User: The target is the flagellar protein FliT from Pseudomonadota.

Target sequence: MDPTLPLYEAMHHLSSEMLVAARANDWDQFCLLEREAAELRDRLVRYEMPAASPASLDEGGRARKVALIQQILAEDREIRSHTDPWLEHVRALLAGNSRQRAINNAYGLRSG

Starting minibinder: DDDDDDDEDIIILILAILYFSSSLSTVKEINKELKEFLKEIEDEDDEENKKELKKLIKPTDKFIEMLEANIEILEKHLKELEDDDDDD

Computed backbone of the complex, before any changes:
């Protein structure tokens, strides 16, 4: 039994919940879930296989782990399809604010 | 035997890394632009506008953190696949 497999299962679950939040444009919930996912990612990155581990003998567990990674990647790709339009909206807000500020400065509408 | 399936997995990972890296670059630009603009208007009286723009910082910070972490995990997985194919 691969001891990292439950961590990948939990990450897949969180990724699915984050996708639901992204679809709903609930970025507060998204950020809360991302914090939990970051803790799991940190545990995965820090996990070191014991030198005498029999993990190399668990071919079914490795195949399942690869499948989970592929599922997480697909979910992350769709999450990006929701964050990209949101980011474009932020960029448009900044551009609009910069144009208004430039107009105010040119016409002396600036309140000091 | 060709290894066509392994090559496809490696290609998919490389494309995912490139996709997320492009997204990361864009989010970092927007995050920087947002923070710089807020600093430029710090002395302006429109507190409501400043407050609304400040709300955008936290999600962009989190998008950066998520993208950086995902890229790190993908690069680790890609290196594991490349090392497994080393039959020299």
């Amino acid at each position: 039994m691969d001891p990292t497999l439950p961590l990948y299962e939990a990450m897949h679950h969180l990724s699915s919940e984050m996708l639901v939040a992204a679809r709903a444009n609930d970025w507060d919930q998204f950020c809360l879930l991302e914090r939990e996912a970051a803790e799991l990612r940190d545990r995965l990155v820090r996990y070191e296989m014991p030198a005498a581990s029999p993990a190399s003998l668990d071919e079914g567990g490795r195949a399942r782990k690869v499948a989970l990674i592929q599922q997480i990647l697909a979910e992350d790709r769709e999450i990006r399809s929701h964050t990209d339009p949101w980011l474009e909206h932020v960029r448009a807000l900044l551009a609009g604010n910069s144009r208004q500020r430039a107009i105010n400065n040119a016409y002396g509408l600036r309140s000091g | 035997d060709d290894d066509d399936d392994d090559d496809e997995d490696i290609i998919i990972l490389i494309l995912a890394i490139l996709y997320f890296s492009s997204s990361l670059s864009t989010v970092k630009e927007i995050n920087k632009e947002l923070k710089e603009f807020l600093k430029e208007i710090e002395d302006e009286d429109d507190e409501e506008n400043k407050k609304e723009l400040k709300k955008l910082i936290k999600p962009t910070d989190k998008f950066i953190e998520m993208l950086e972490a995902n890229i790190e995990i993908l690069e680790k997985h890609l290196k594991e696949l490349e090392d497994d194919d080393d039959d020299d």

All structures and binding changes here are computed predictions, not measurements. The first trial swaps binder Glu80 for isoleucine. What does Glu80Ile do?

Expert: Predicted affinity falls sharply, and the binder can no longer be placed reliably on FliT. Glu80, in the second helix, has no consistent target contact, so no lost interaction explains this. The starting design remains the reference, the best so far.

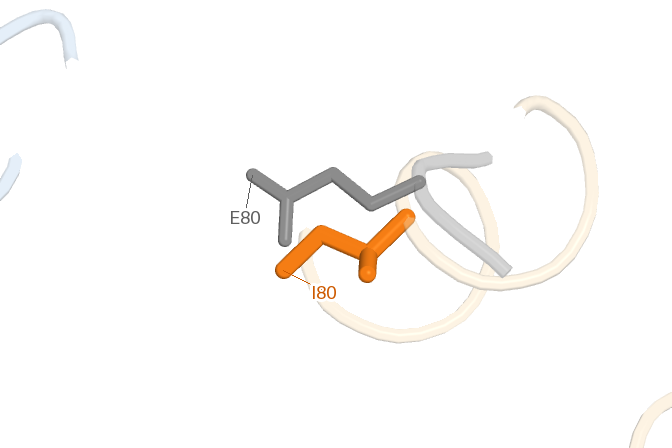
Glu80Ile has no target residue near enough to draw; close-ups show old side chains gray, new ones orange and target residues blue. Each close-up shows one of several predicted models, with close polar atoms joined by dashes; the text goes by what most predictions agree on, which may be fewer bonds.

User: What about Phe37Glu, in the first helix?

Expert: This is expected to be a much weaker binder, with no dependable placement. Phe37 lies against the target's Leu94, Asn97, Ser98 and Arg101. Glutamate could pair with the arginine, but probably cannot replace the ring's broad nonpolar surface.

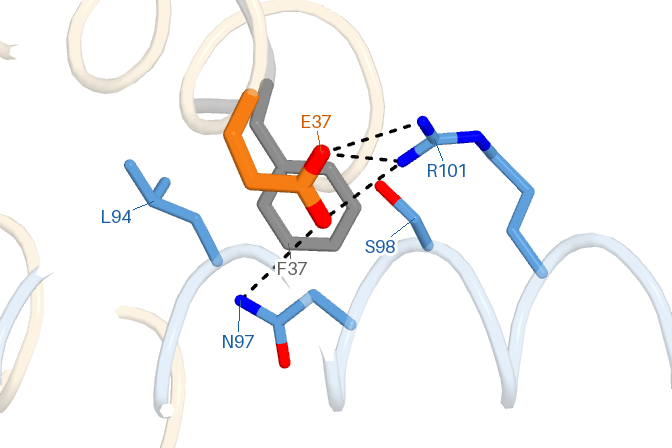
Phe37Glu with target Leu94, Asn97, Ser98 and Arg101.

User: And Asp84Tyr?

Expert: Predicted affinity is far lower, and the binding position becomes uncertain. Asp84, near the end of the second helix, forms a salt bridge with target Arg62. Neutral tyrosine cannot, though that loss may not be the cause.

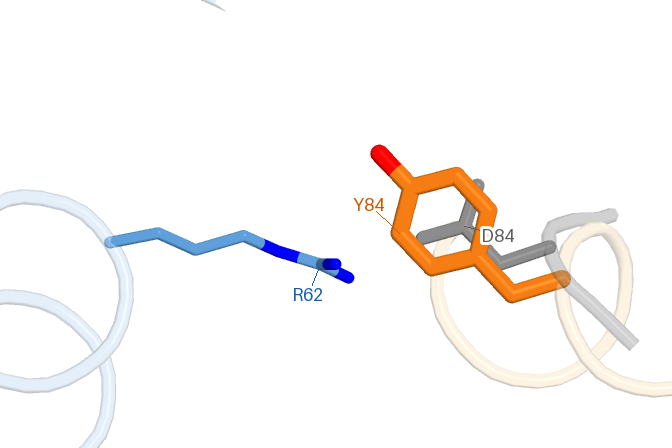
Asp84Tyr with target Arg62, the variant overlaid on the earlier design's pose.

User: Suppose Val27Thr, Glu29Asp and Phe37Glu go in together.

Expert: Again predicted affinity drops steeply, and no reliable complex emerges. In the reference, Val27 touches target Leu87 and Glu29 grazes target Arg91. Phe37Glu had a similar effect alone, so this says little about the other swaps.

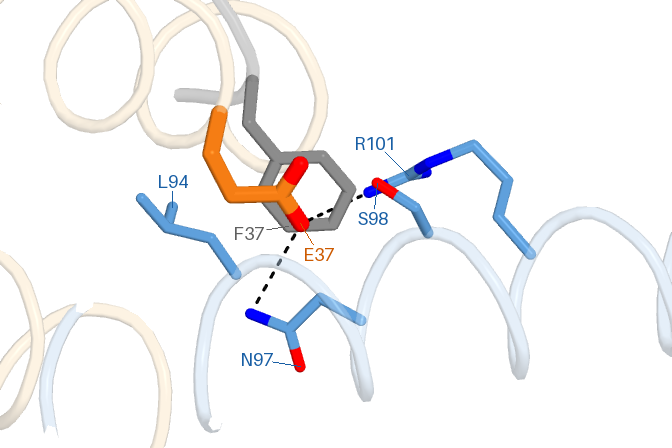
Phe37Glu with target Leu94, Asn97, Ser98 and Arg101.

User: How do Lys62Arg, Glu65Ser and Met66Phe fare, in the second helix?

Expert: Predicted affinity rises, and this becomes the reference. All three meet the target's Glu34. Arg62 keeps lysine's contacts with target Cys31 and Glu34, adds a salt bridge to the latter and reaches Arg35. Ser65 offers Glu34 a hydrogen bond where Glu65 brought a competing negative charge. Phe66, like methionine, sits against target Met18, Glu34 and Ile79, but trades Phe30 for Asp76 and adds a backbone hydrogen bond with Glu34. Better accommodation of that acid is a plausible reason, though no swap can be credited alone.

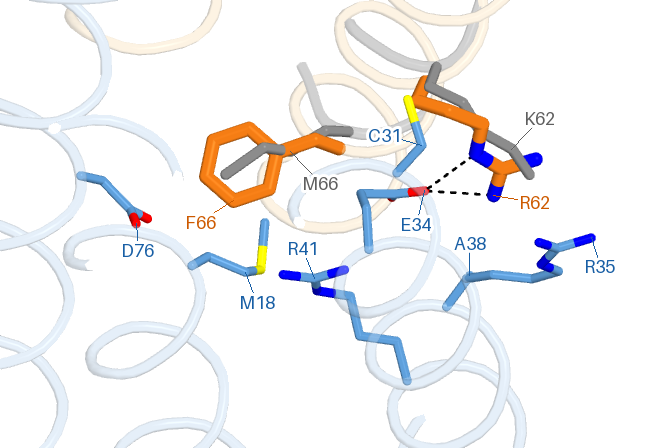
Met66Phe and Lys62Arg with target Met18, Cys31, Glu34, Arg35, Ala38, Arg41 and Asp76.

User: What happens with Asp9Ala, Tyr19Phe and Arg62Lys?

Expert: The result is expected to be a far weaker binder, and its placement is unreliable. Asp9 only brushed target Arg62. Tyr19 lay along target Arg77 and Arg80, and phenylalanine lacks its hydroxyl. Returning binder position 62 to lysine may forfeit the Glu34 salt bridge, but the starting design had lysine and a defined position, so the cause is unresolved.

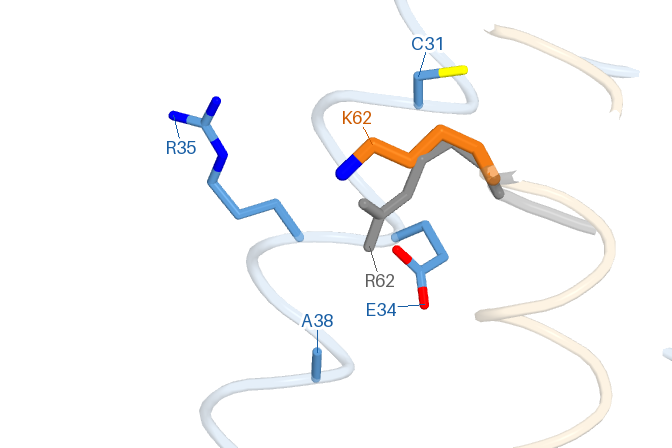
Arg62Lys with target Cys31, Glu34, Arg35 and Ala38.

User: And Ile41His, Asn49Arg and Leu56Phe?

Expert: Predicted affinity is much lower, without a trustworthy complex to inspect. Ile41 was marginally in contact with target Arg101, Asn49 hydrogen-bonded to target Asn97, and Leu56 rested on target Trp86 and Val90. The larger side chains may crowd this region, but their effects cannot be separated.

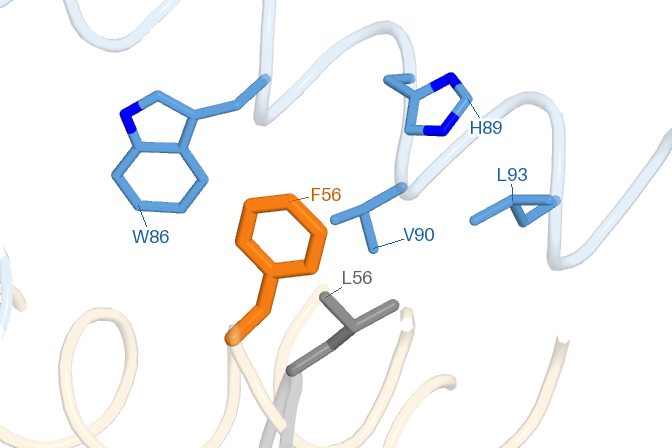
Leu56Phe with target Trp86, His89, Val90 and Leu93.

User: What does Tyr19Glu do on its own?

Expert: It is expected to be a stronger binder and takes over as the reference. Tyrosine leaned against target Arg77 and Arg80, with a backbone hydrogen bond to the latter. Glutamate forms salt bridges with both. Matching their positive charge seems to outweigh losing the ring and a contact between binder Ile73 and target Leu44.

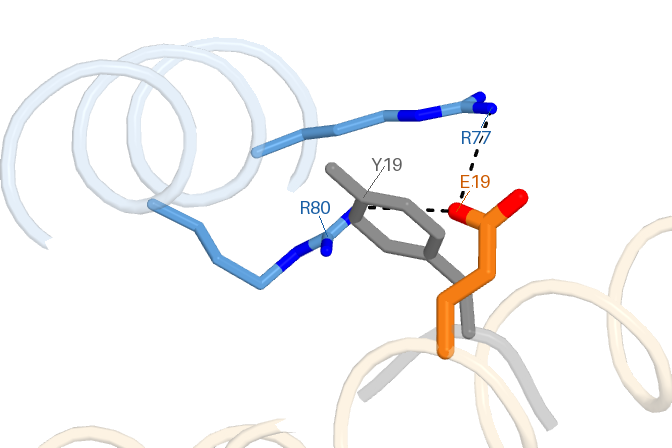
Tyr19Glu with target Arg77 and Arg80, the old binder overlaid on the new pose.

User: What about Asp84Met?

Expert: Predicted affinity is higher, so this swap is carried forward too. By now Asp84 has no persistent target contact, and methionine makes none either. Elsewhere, binder Glu72 gains a salt bridge with target Arg41, while binder Ser23 loses touch with target Arg80. The effect appears indirect, and the contacts do not explain why methionine and the earlier tyrosine differ.

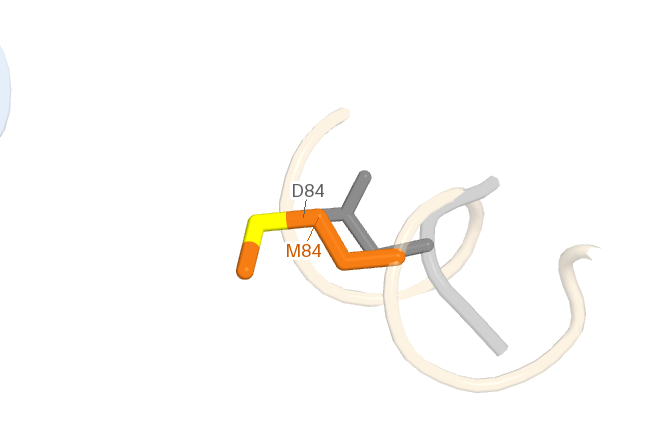
Asp84Met, the old binder overlaid on the new pose, with no target residue near enough to draw.

User: Next come Phe20Leu, Glu40Asp and Arg62Glu.

Expert: Predicted affinity falls. Phe20 covered target Leu73, Asp76, Arg77 and Arg80, whereas the smaller leucine just skims Asp76 and Arg80. The shorter Asp40 loses the salt bridge to target Arg101. Glu62 puts a negative charge beside target Glu34 in place of a salt bridge, and binder Ser65 loses its hydrogen bond there. Any of these could contribute.

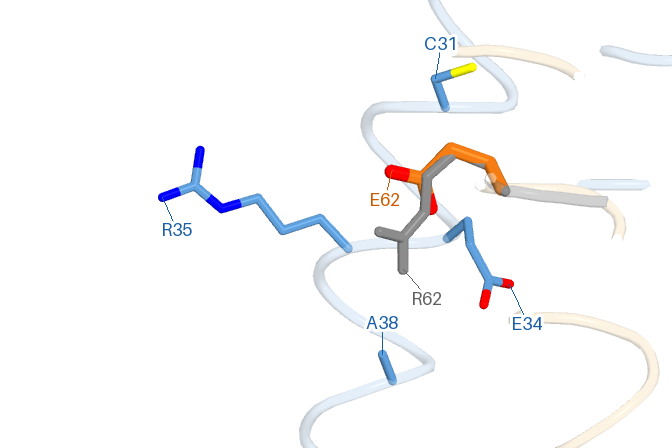
Arg62Glu with target Cys31, Glu34, Arg35 and Ala38.

User: How about Ile30Glu, Leu34Tyr and Ser65Lys?

Expert: Predicted affinity falls a long way, and the binder settles in a different position. Ile30 sat against target Leu87, Val90 and Arg91; glutamate keeps only Leu87 and comes near the similarly charged target Asp84. Tyr34 leaves target Leu94 for Val90 and Leu87, hydrogen-bonding to the latter's backbone. Lys65 loses serine's hydrogen bond to target Glu34, and binder Glu19 separates from target Arg80. Putting polar groups on a nonpolar patch may be part of the problem.

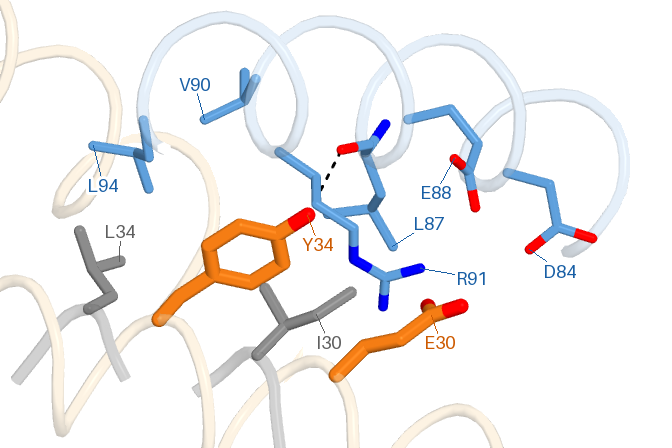
Ile30Glu and Leu34Tyr with target Asp84, Leu87, Glu88, Val90, Arg91 and Leu94.

User: What comes of Lys55Arg, Ala69Gly and Ile73Leu?

Expert: This design is expected to be a stronger binder, making it the new reference. Position 55 stays clear of the target, and glycine largely gives up alanine's contact with target Arg41. Where Ile73 grazed target Tyr8 and Met11, leucine nestles against Leu44 and Val45. That nonpolar fit could explain the gain, although no trial isolates it. Elsewhere, binder Leu34 gains target Val90 and Pro59 gains Trp27, while binder Phe37 loses target Leu94 and Asn49 loses its hydrogen bond to Asn97.

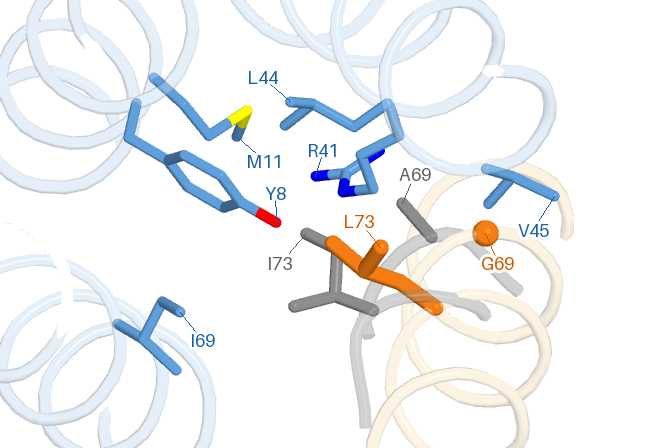
Ile73Leu and Ala69Gly with target Tyr8, Met11, Arg41, Leu44, Val45 and Ile69.

User: And Pro59Ile?

Expert: Predicted affinity is about the same, so the reference stands. Isoleucine keeps proline's contacts with target Trp27 and Trp86 and adds Cys31, which binder Lys58 loses. Binder Arg55 also gains a salt bridge with target Asp28. Either nonpolar residue seems to suit the tryptophans.

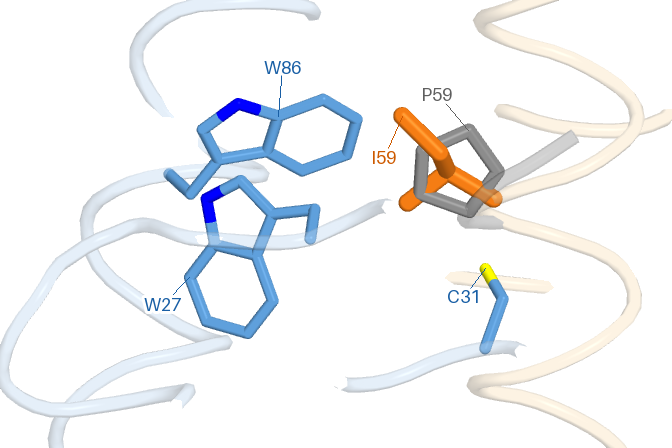
Pro59Ile with target Trp27, Cys31 and Trp86.

User: What do Glu19Asp, Gly69Asp and Leu73Glu do together?

Expert: They make predicted affinity far lower. Asp19 forms a salt bridge with target Arg80 instead of Arg77. Asp69 pairs with target Arg41 but also approaches the acidic Glu34. Glu73 abandons target Leu44 and Val45, and binder Lys76 loses its hold on target Val45 and the Tyr47 backbone. The new charge pairs apparently cannot offset the repulsion and lost nonpolar contact.

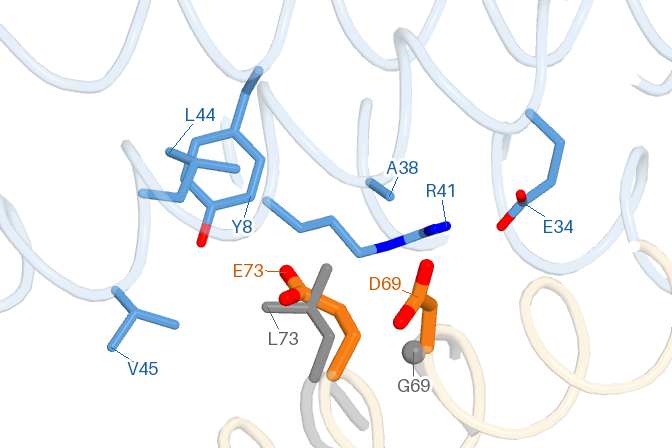
Leu73Glu and Gly69Asp with target Tyr8, Glu34, Ala38, Arg41, Leu44 and Val45.

User: How does Glu72Gln compare?

Expert: Predicted affinity is essentially unchanged, and the swap is not kept. Glu72 rests against target Val45, which glutamine touches more lightly. Neither that contact nor the charge seems to matter much.

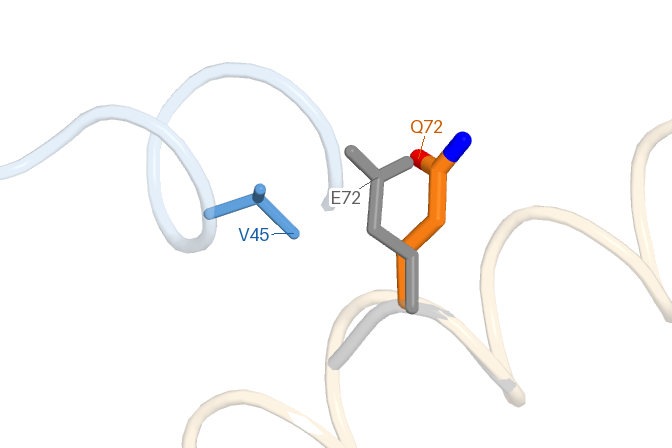
Glu72Gln with target Val45.

User: And Glu29Asp by itself?

Expert: Predicted affinity holds roughly level, leaving the reference in place. The shorter acid loses the salt bridge to target Arg91, and binder Ile30 also loses contact with that arginine. This salt bridge appears dispensable.

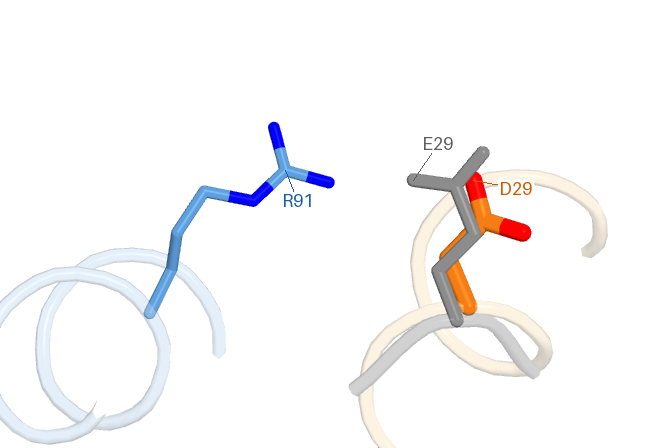
Glu29Asp with target Arg91.

User: What about Phe37Glu with Ile41Val and Lys76Ile?

Expert: That combination is expected to be a weaker binder. Glu37 touches target Leu94 and forms a salt bridge with Arg101, but loses the ring's contact with Asn97. Val41 loses isoleucine's faint contact with that arginine. Ile76 moves to target Glu48, giving up Val45 and the hydrogen bond to the Tyr47 backbone, while binder Leu73 slips off target Leu44. Every design with Glu37 has fallen behind, though here the other swaps may contribute.

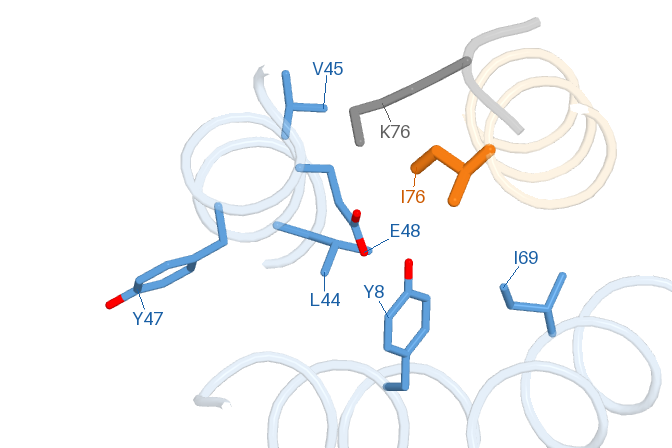
Lys76Ile with target Tyr8, Leu44, Val45, Tyr47, Glu48 and Ile69.

User: And Leu34Arg, Asn70Ser and Lys76Thr?

Expert: Predicted affinity falls heavily. Arg34 keeps target Leu94 but loses Val90. Ser70 preserves the hydrogen bond to target Asp76, with less surface contact than asparagine. Thr76 merely brushes target Tyr8, losing lysine's links to Val45 and Tyr47. Binder Leu73 also leaves target Leu44 and Val45, and binder Thr60 leaves Trp86. New hydrogen bonds from binder Ser65 to target Arg41 do not seem to compensate.

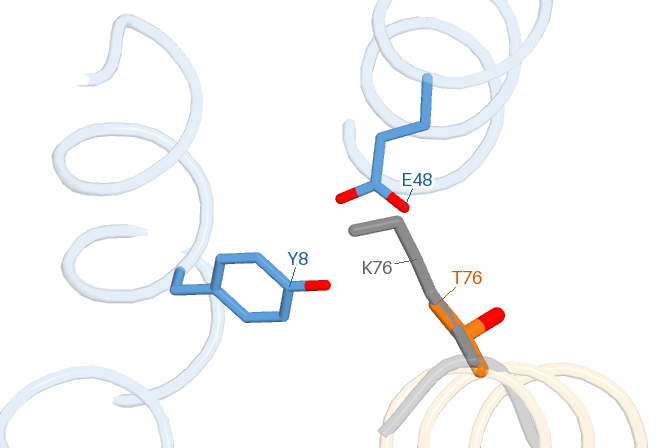
Lys76Thr with target Tyr8 and Glu48, the old binder overlaid on the new pose.

User: What does Thr26Asn do?

Expert: Predicted affinity hardly moves, so the reference stays. Asparagine hydrogen-bonds to target Arg91, which threonine only grazed. As with Glu29Asp, polar contact with this arginine seems to count for little.

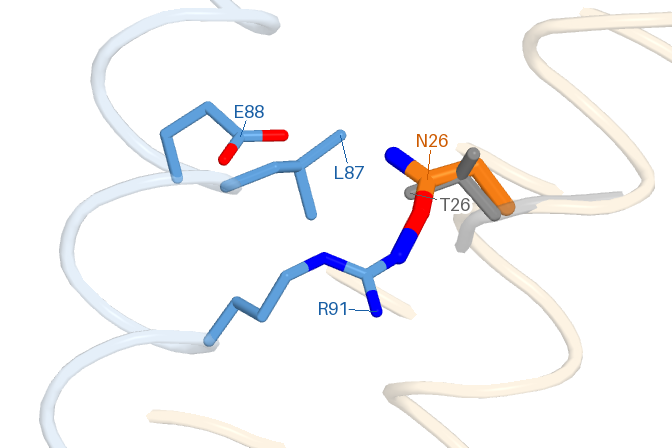
Thr26Asn with target Leu87, Glu88 and Arg91.

User: Which design is best overall?

Expert: The one from the Lys55Arg, Ala69Gly and Ile73Leu trial, which also carries Tyr19Glu, Lys62Arg, Glu65Ser, Met66Phe and Asp84Met. Its predicted affinity is far higher than the starting design's, and its interface is modelled with confidence.

Final sequence: DDDDDDDEDIIILILAILEFSSSLSTVKEINKELKEFLKEIEDEDDEENKKELKRLIKPTDRFISFLEGNIELLEKHLKELEDMDDDD

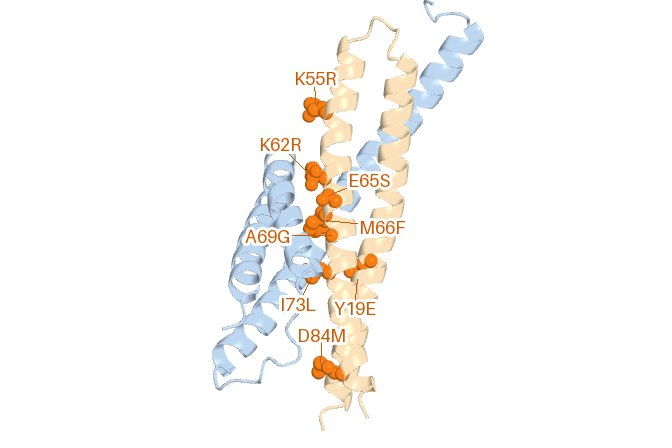
The whole final complex, with the target pale blue, the binder pale orange and side chains that differ from the start as orange spheres.

User: What does FliT want from a binder?

Expert: The predictions favor nonpolar coverage from both helices, with polar groups matched to the target's charges. In the first helix, that means glutamate at 19 facing target Arg77 and Arg80, phenylalanine at 20 beside it, nonpolar residues at 27, 30 and 34 along target Leu87, Val90 and Leu94, and phenylalanine at 37 against target Asn97 and Arg101.

In the second helix, they favor arginine at 62 and serine at 65 around target Glu34, phenylalanine at 66 against target Met18, Phe30 and Ile79, leucine at 73 on target Leu44 and Val45, and lysine at 76 reaching the Tyr47 backbone. Much of this rests on grouped swaps. Binder Phe63, never varied, sits among target Trp27, Phe30 and Trp86, and proline or isoleucine serves at 59.

The predictions disfavor glutamate at 37 and, less certainly, acids near target Glu34 or charged residues at binder positions 30, 34 and 73. Polar contacts with target Arg91 appear optional, while swaps at binder positions 80 and 84 can change predicted affinity even without steady target contact.